# Fitting an antibody to a DjlA N-terminal domain-containing protein

How can an antibody grip a surface that mixes acidic side chains with greasy ones? Carboxylates need water or a polar partner, while hydrophobic groups are best covered closely. A co-chaperone DjlA N-terminal domain-containing protein from Bacteroidota poses this problem across its helices and the tail that ends its sequence. All structures and outcomes here are computed, and none comes from a binding measurement.

Target: MKLNKPIAGYHLLMILSAVDNQFSFKEDKVIAEFISQQFPIEINLDNEISFLAALPKSEYMEHFQKAMADFYSDSTEAERMNLIDFAVKLAKATQPITKEENIFIDELFNEWTETAI

Starting antibody Fv: VH: QVQLVQSGAEVKKPGSSVKVSCKASGGTFRKRATSWVRQAPGQGLEWMGGIAPRRGTINYAQKFQGRVTITADESTSTAYMELSSLRSEDTAVYYCARLDRPLTSGPTPEYVWGQGTLVTVSS VL: AIRMTQSPSSVSASVGDRVTITCRASQGVQYSVAWYQQKPGRAPKLLISTAFLLQSGVPSRFSGGGSGRGFTLTISSLQLEDFATYYCQQRFRPPGTFGQGTKVEIK

Predicted complex (target, then binder):
Amino acid sequence: MKLNKPIAGYHLLMILSAVDNQFSFKEDKVIAEFISQQFPIEINLDNEISFLAALPKSEYMEHFQKAMADFYSDSTEAERMNLIDFAVKLAKATQPITKEENIFIDELFNEWTETAI
Amino acid sequence: QVQLVQSGAEVKKPGSSVKVSCKASGGTFRKRATSWVRQAPGQGLEWMGGIAPRRGTINYAQKFQGRVTITADESTSTAYMELSSLRSEDTAVYYCARLDRPLTSGPTPEYVWGQGTLVTVSS
Amino acid sequence: AIRMTQSPSSVSASVGDRVTITCRASQGVQYSVAWYQQKPGRAPKLLISTAFLLQSGVPSRFSGGGSGRGFTLTISSLQLEDFATYYCQQRFRPPGTFGQGTKVEIK
């Protein structure tokens, strides 16, 4: 079941926020800013919140990868760079960056950039 | 855990070709980005070409376009770089580098470099 | 190709000094910069990816920063084992160009 682009982006940021178990007002603000940018009219995300709350941490990476693929298929490079900016803002809001968060951020960059390692 | 083992040093004449191998040991060669980088004596690092992650797109630096060929054999976990029409200024240490992910649960990317292969081009 | 310009070309420093190396891209590369350490006769070692992500096993005295076109590598308190040559690399688009290197030497 394919997520539409902005919903897939929401799932990515929510997983990044949840993986380090360090919620903060700064993280809430970053995710709210993304939603405000994606949806100029207020949107109901109760189903997405309920799904993500029920998602076991052992399934986070598999779901993260699926949401990445869904976002990629409907996005431009500029839109992916924009989501990356939000992901970095989110990671910096929870300093220091945890080992688990580092793994998810590395996955995002390695999959979405034209990486020349 | 994972090592990249490159083929041994070579001495070549101008105008000939060299093919350097890079074998992954202790892991599997799957969905891996691979690049080739050289370093002339006393000089800095120079990117030659590589295979992009996931996409598999092969890119070469313009300087080497037409002289370099990068290939891989998934069955042996070995990547190859062939440089043709060798000149004395191609004397360098040639490195392979790969993004390697162990086959454990969850992705744990490792950036691994081979030990380097000295190629000397002289008459 | 995106050009990467490092400064300084070399620095002479003592153990305990704070060392900052700068790398500038000819166009925006967002966060896609890696930093490497290389000692004579050895392959480069990745220290930092994605401008700020410290690699496993790299001491916490190393840190990276920047985005877009300007990037830094900082060693907060130089140790004997840190005398080496350091390279930045942009990974945003092929070719994955390197800076020219910065040699950190003992004073």

HC and LC mark the antibody's heavy and light chains, each numbered sequentially, and residues without either prefix belong to the target. Each round is compared with the parent sequence, the best design up to that point.

## Round 1: HC S35L/LC Y31K/LC T50S

What follows from a leucine in CDR-H1, a lysine in CDR-L1 and a serine in CDR-L2?

Prediction: Affinity is far lower, and no reliable pose emerges. In the parent, HC S35 hydrogen-bonds to the I117 backbone, LC Y31 covers I84, V88 and F109 while bonding to D85, and LC T50 rests against F109. Losing a hydroxyl, a ring or a methyl could each matter.

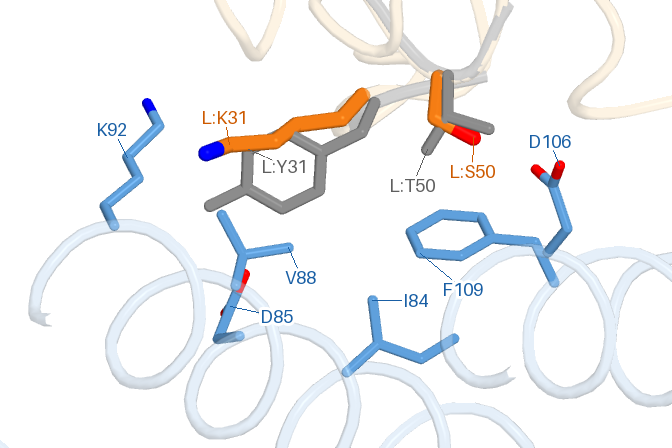
LC Y31K/T50S laid onto the parent's pose near I84, D85, V88 and F109, with old side chains gray, new ones orange and target residues blue. Dashes in these pictures mark polar contacts in a single prediction; the text follows the consensus of the predictions, so the two can differ.

## Round 2: LC F52Y

Does one added hydroxyl matter in CDR-L2?

Prediction: It is strongly disfavored by the calculation, which cannot place the variant dependably. LC F52 lies against V88, K92 and I97. This largely nonpolar patch may offer a hydroxyl neither room nor a partner.

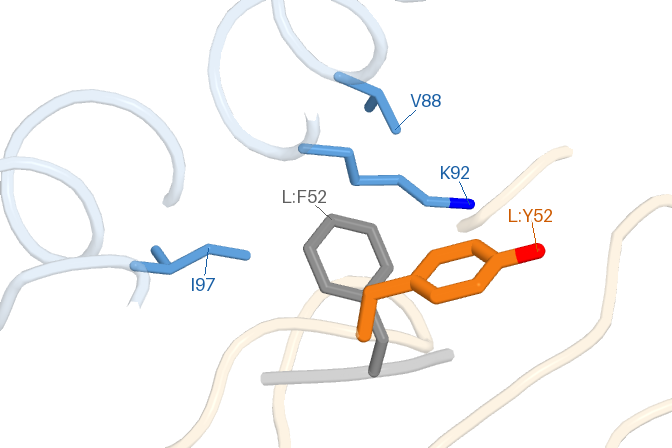
LC F52Y beside V88, K92 and I97.

## Round 3: LC S49N/Q89K

How do an amide in the framework and a positive charge in CDR-L3 fare?

Prediction: Affinity falls steeply, leaving the binding mode uncertain. LC S49 only grazes D106, but LC Q89 hydrogen-bonds to the backbone of A116 and I117. Lysine may be unable to reproduce that amide's geometry, though its effect is not isolated.

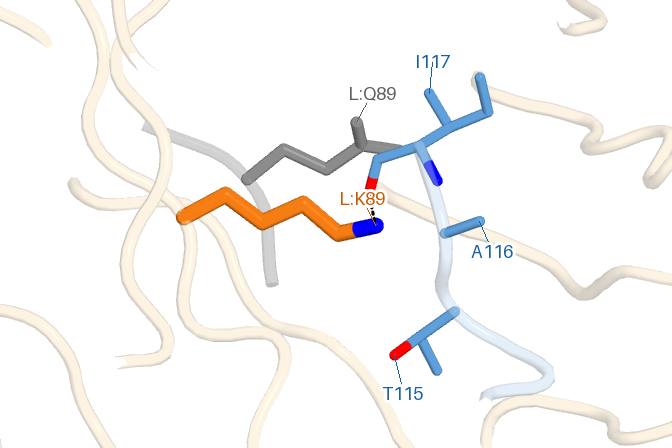
LC Q89K beside T115, A116 and I117.

## Round 4: HC S35T/LC Q30R/LC Y31N

What happens when three polar residues in CDR-H1 and CDR-L1 are exchanged for others?

Prediction: The calculation heavily disfavors the set and finds no trustworthy complex. The parent's LC Q30 bonds to D85 and the M81 backbone, next to the ring of LC Y31. Arginine and asparagine may fit this helix poorly, or the extra methyl of HC T35 may crowd I117.

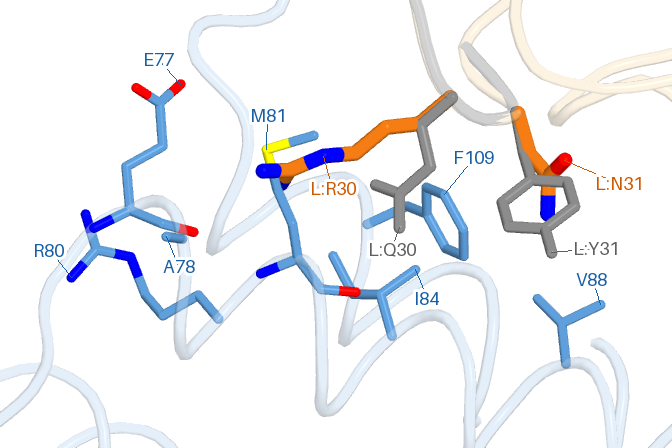
LC Q30R/Y31N laid onto the parent's pose near M81, I84, V88 and F109.

## Round 5: LC S49R/R91M

Can the framework gain an arginine while CDR-L3 gives one up?

Prediction: Affinity is much lower, with no well-defined pose. LC R91 lies along A116 and I117 and shares a backbone hydrogen bond with A116. Methionine could in principle keep that bond, so the cause may be its side chain or the bulk of LC R49 near D106.

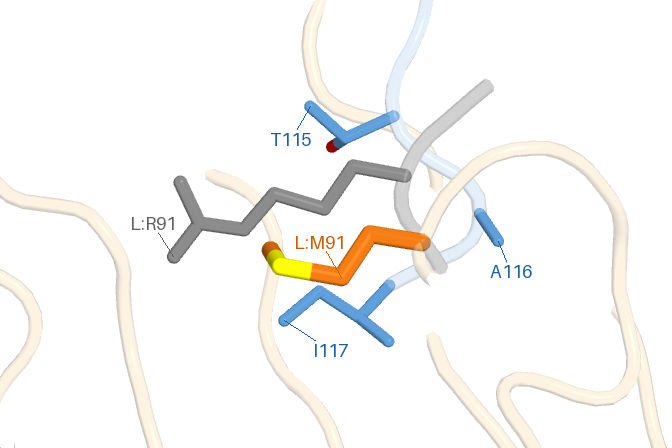
LC R91M beside T115, A116 and I117.

## Round 6: LC S49G/L53V

What does trimming two side chains in and beside CDR-L2 do?

Prediction: The pair is sharply disfavored, and its placement is unresolved. LC S49 lightly touches D106, as LC L53 does I97, N102, I105 and D106. Such faint contacts do not explain so large a loss.

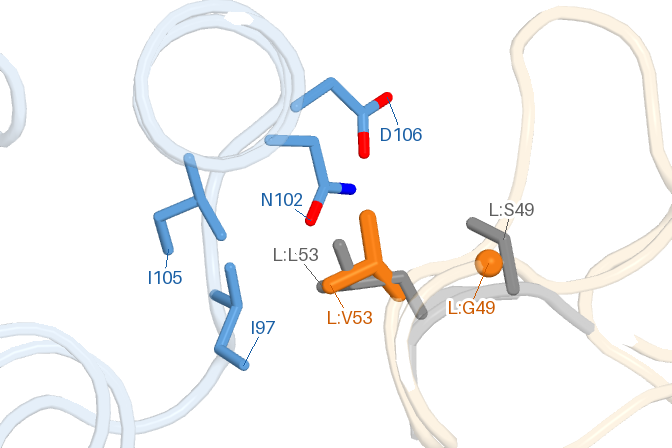
LC S49G/L53V near I97, N102, I105 and D106.

## Round 7: HC P109L

How does leucine compare with proline in CDR-H3?

Prediction: Affinity is higher, and this variant becomes the parent sequence. The proline brushes D106, the leucine brushes E107 and N110, and HC R101 loses its salt bridge to E111. These contacts do not account for the gain. Removing proline's backbone constraint may let the loop settle better.

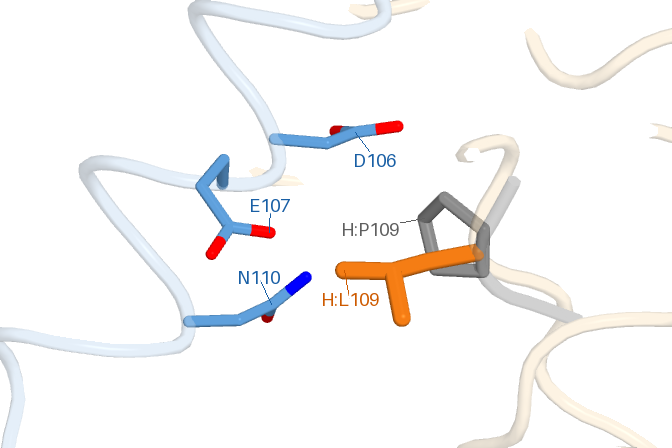
HC P109L near D106, E107 and N110.

## Round 8: LC Q30Y

Can an aromatic ring stand in for an amide in CDR-L1?

Prediction: The change is disfavored by the calculation. Tyrosine still lies against M81 but gives up glutamine's contact with I84 and its hydrogen bonds to D85 and the M81 backbone. Elsewhere, HC R55 loses its bond to Y72. The flexible amide appears better matched to these polar partners.

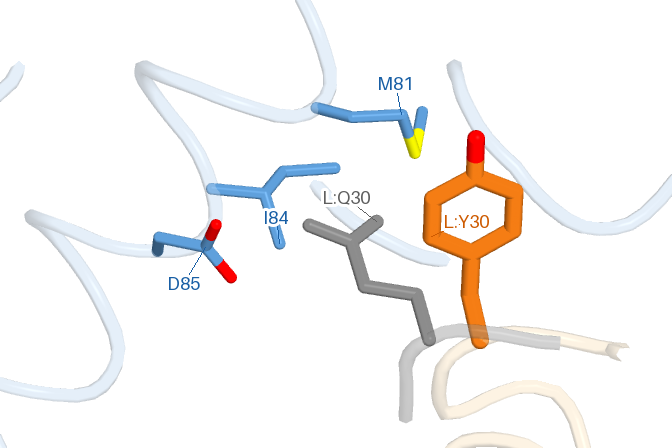
LC Q30Y beside M81, I84 and D85.

## Round 9: LC R91Q

What if the CDR-L3 arginine alone becomes a neutral glutamine?

Prediction: Affinity drops a long way, and the modelled pose is unreliable. In this parent, LC R91 makes backbone hydrogen bonds with T115 and A116 and leans on I117. Glutamine has the same backbone, so side-chain identity seems to influence how the loop meets the target's tail.

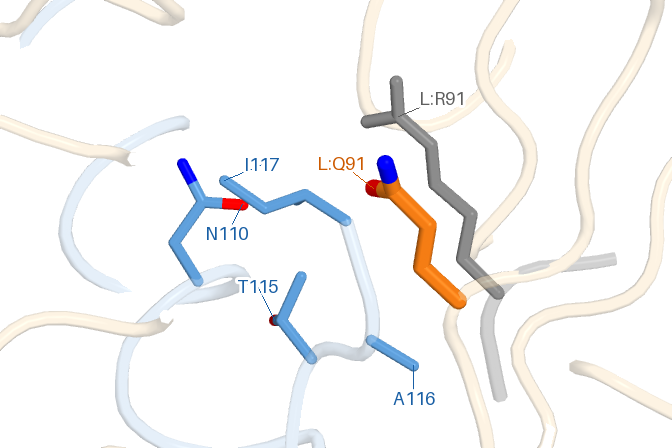
LC R91Q near N110, T115, A116 and I117.

## Round 10: LC S32G/T50V/R91T

What comes of putting glycine, valine and threonine into the three LC loops?

Prediction: The calculation favors the trio, which joins the parent sequence. LC V50 trades a hydroxyl for a methyl and covers D106 as well as F109. LC G32 skims F109 where serine skimmed T113, and LC T91 touches the tail only lightly, without arginine's backbone bonds in this model. HC Y111 gains hydrogen bonds to D106 and N110, and LC L53 closes onto D106. Smaller side chains may allow a closer approach to the helix, but no one change can take the credit.

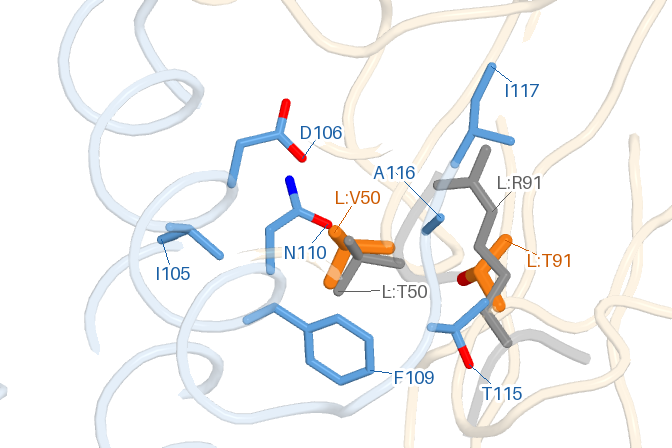
LC T50V/R91T near D106, F109 and the T115 to I117 tail.

## Round 11: LC L53Q/L54R

How does CDR-L2 respond when two leucines turn polar?

Prediction: Affinity is far lower, and no convincing arrangement is found. LC L53 now nestles among I97, N102, I105 and D106, while LC L54 bonds to N102 through its backbone. Losing hydrophobic cover for the isoleucines is a plausible cause, although the arginine may contribute.

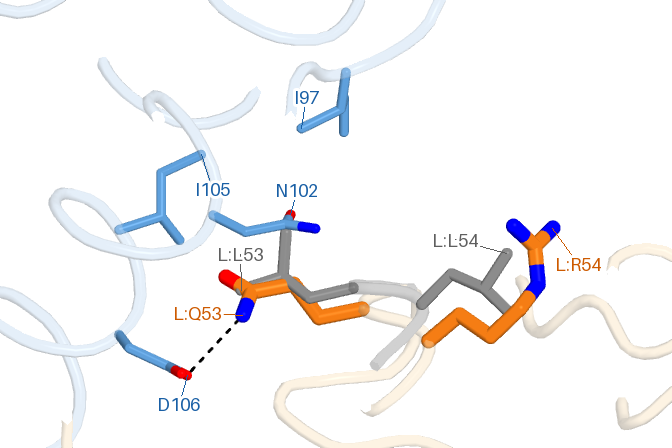
LC L53Q/L54R near I97, N102, I105 and D106.

## Round 12: HC P53Y/R101L

What is the effect of a tyrosine in CDR-H2 together with a leucine in CDR-H3?

Prediction: Affinity rises, and both changes are carried forward. HC R101 gives up its salt bridge to E107, leaving a leucine that just reaches E107 and E111. HC P53 grazes N110, E114 and T115, whereas the tyrosine has no lasting contact. HC R32 gains packing against N110 and E111, and HC P102 against M61, though HC R54 loses some against E111. The benefit may therefore come indirectly, through neighboring residues.

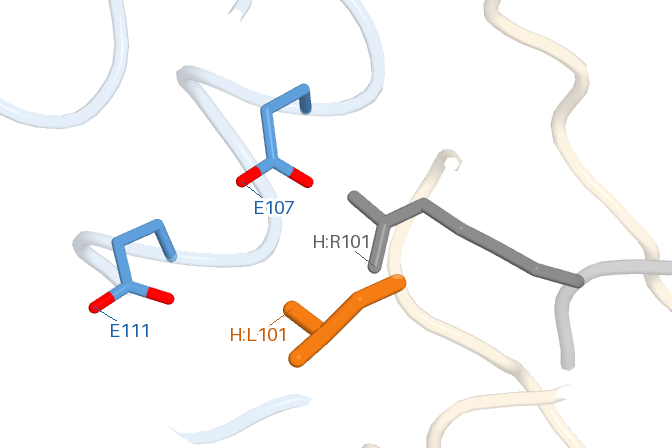
HC R101L beside E107 and E111.

## Round 13: HC T104I/Y111P

What do isoleucine and proline do in place of two hydroxyl-bearing CDR-H3 residues?

Prediction: Affinity is about the same, so the parent sequence stays. HC I104 exchanges threonine's packing on E62 for glancing contact with S58 and M61. HC P111 keeps I117 but cannot make tyrosine's hydrogen bonds to D106 and N110. New contacts, including HC R32 with A116 and HC A52 with E114, may offset the losses.

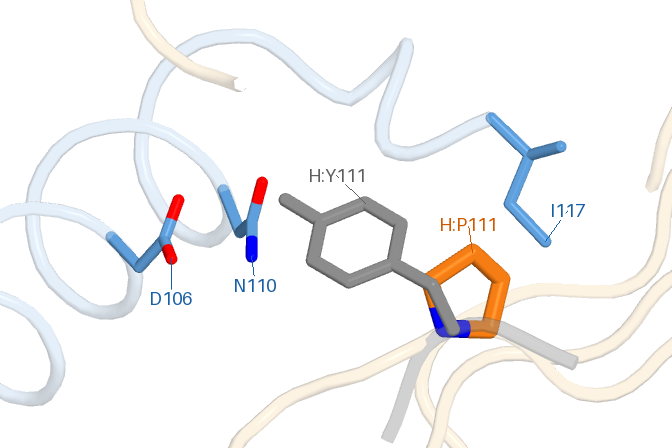
HC Y111P near D106, N110 and I117.

## Round 14: LC L53Q

How does this CDR-L2 glutamine behave on its own?

Prediction: It is strongly disfavored by the calculation. Glutamine hydrogen-bonds to N102 and keeps touching I105, but loses leucine's packing on I97 and D106. HC P102 also leaves M61 and E107. The new bonds apparently cannot repay the lost nonpolar fit, and this change could suffice to explain round 11.

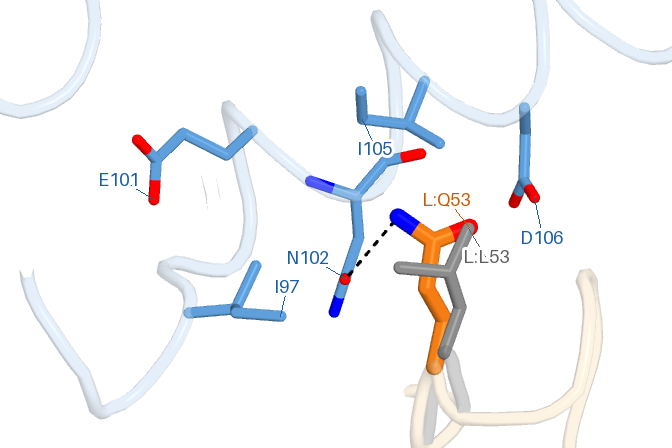
LC L53Q among I97, N102, I105 and D106.

## Round 15: LC T91D/G96D

What happens with two aspartates in CDR-L3?

Prediction: Affinity is much lower, and the pose shifts. LC T91, which in this parent shares a backbone bond with A116, gives way to an aspartate with a backbone bond to T115. LC D96 brushes T115 to I117, where glycine brushed only A116, and HC W47 loses its bond to I117. Negative charges may sit badly against the end of an acidic target.

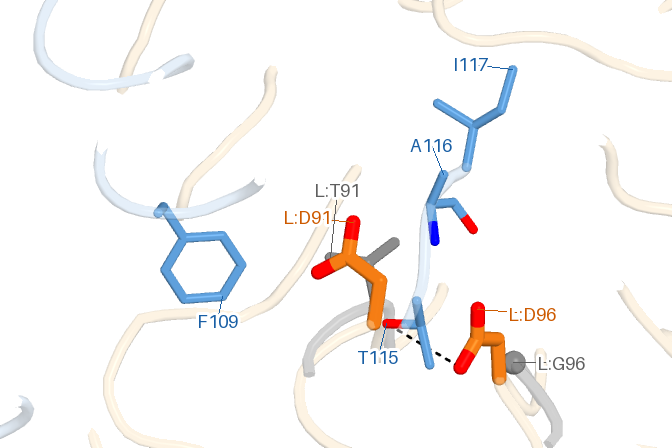
LC T91D/G96D near F109, T115, A116 and I117.

## Round 16: HC S35Q/HC L109K/LC Y31A

How do a longer CDR-H1 side chain, a CDR-H3 lysine and a CDR-L1 alanine combine?

Prediction: The calculation disfavors them by a wide margin. HC K109 keeps the packing that leucine now makes with I103 and D106, adding a salt bridge to D106 and a hydrogen bond to N102. However, HC Q35 loses serine's bond to I117, and LC A31 abandons I84, D85 and V88. These losses may outweigh the lysine, whose own effect is unknown.

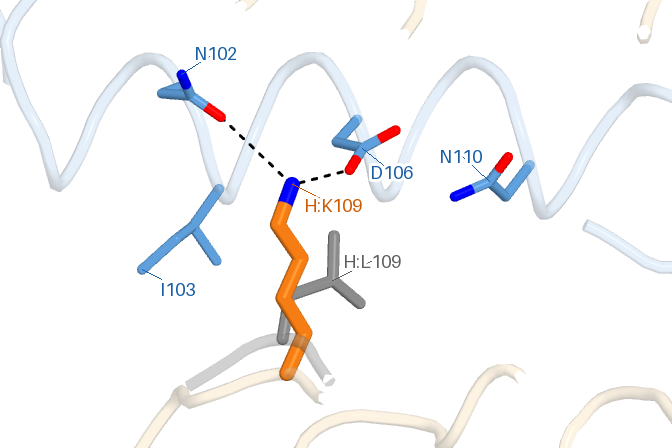
HC L109K near N102, I103, D106 and N110.

## Round 17: LC V29G/T91M

What results from glycine in CDR-L1 and methionine in CDR-L3?

Prediction: A large fall in affinity follows. LC M91 lies along T115, A116 and I117 but lacks threonine's backbone bond to A116, and LC G29 loses valine's slight contact with F109. HC R32 and HC P102 lose packing too. Methionine may displace the tail, or glycine may loosen its loop.

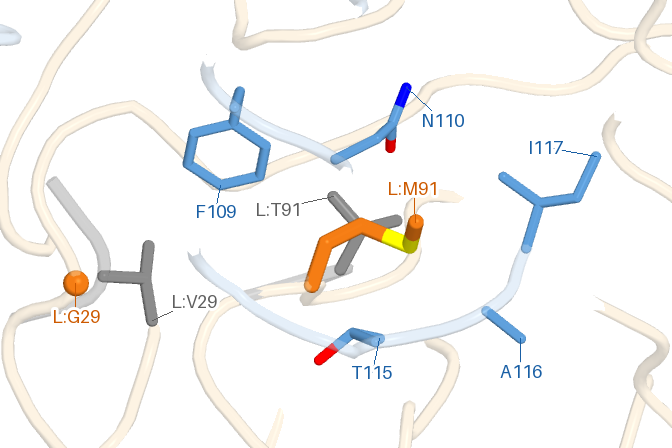
LC V29G/T91M near F109, T115, A116 and I117.

## What this target asks of a binder

The best design comes from round 12 and carries HC P53Y/R101L/P109L and LC S32G/T50V/R91T. Its predicted affinity is far higher than that of the starting antibody, and its interface is modelled with confidence.

Final sequence: VH: QVQLVQSGAEVKKPGSSVKVSCKASGGTFRKRATSWVRQAPGQGLEWMGGIAYRRGTINYAQKFQGRVTITADESTSTAYMELSSLRSEDTAVYYCARLDLPLTSGPTLEYVWGQGTLVTVSS VL: AIRMTQSPSSVSASVGDRVTITCRASQGVQYGVAWYQQKPGRAPKLLISVAFLLQSGVPSRFSGGGSGRGFTLTISSLQLEDFATYYCQQTFRPPGTFGQGTKVEIK

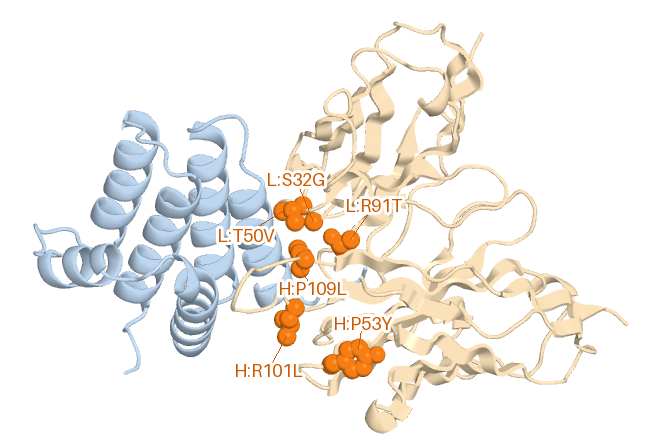
The final complex, with the target pale blue, the binder pale orange and side chains that differ from the start as orange spheres.

The predictions favor nonpolar cover for the patch around V88, I97, I105 and F109, supplied by LC F52, L53 and V50. Single changes that add polarity at LC 52 or 53 are heavily disfavored. Beside M81, I84 and D85, the preferred side chains both pack and hydrogen-bond: glutamine at LC 30 and, on evidence from combined changes only, tyrosine at LC 31.

The A116 and I117 backbone is held by HC S35, HC W47, LC Q89 and LC T91. The predictions favor keeping a small hydroxyl at HC 35 and an amide at LC 89. At LC 91, threonine works alongside LC G32 and V50, while glutamine and the variants containing methionine or aspartate all have far lower predicted affinity.

Along the acidic helix, HC L109 packs against I103 and D106, and HC R32 and R54 supply salt bridges in the E107 and E111 region. LC R93 pairs with E77. HC Y111 bonds to D106 and N110, though it seems replaceable. Overall, the calculation favors a close fit with the tail's backbone bonds intact, and argues against sacrificing nonpolar packing to gain a hydrogen bond or salt bridge.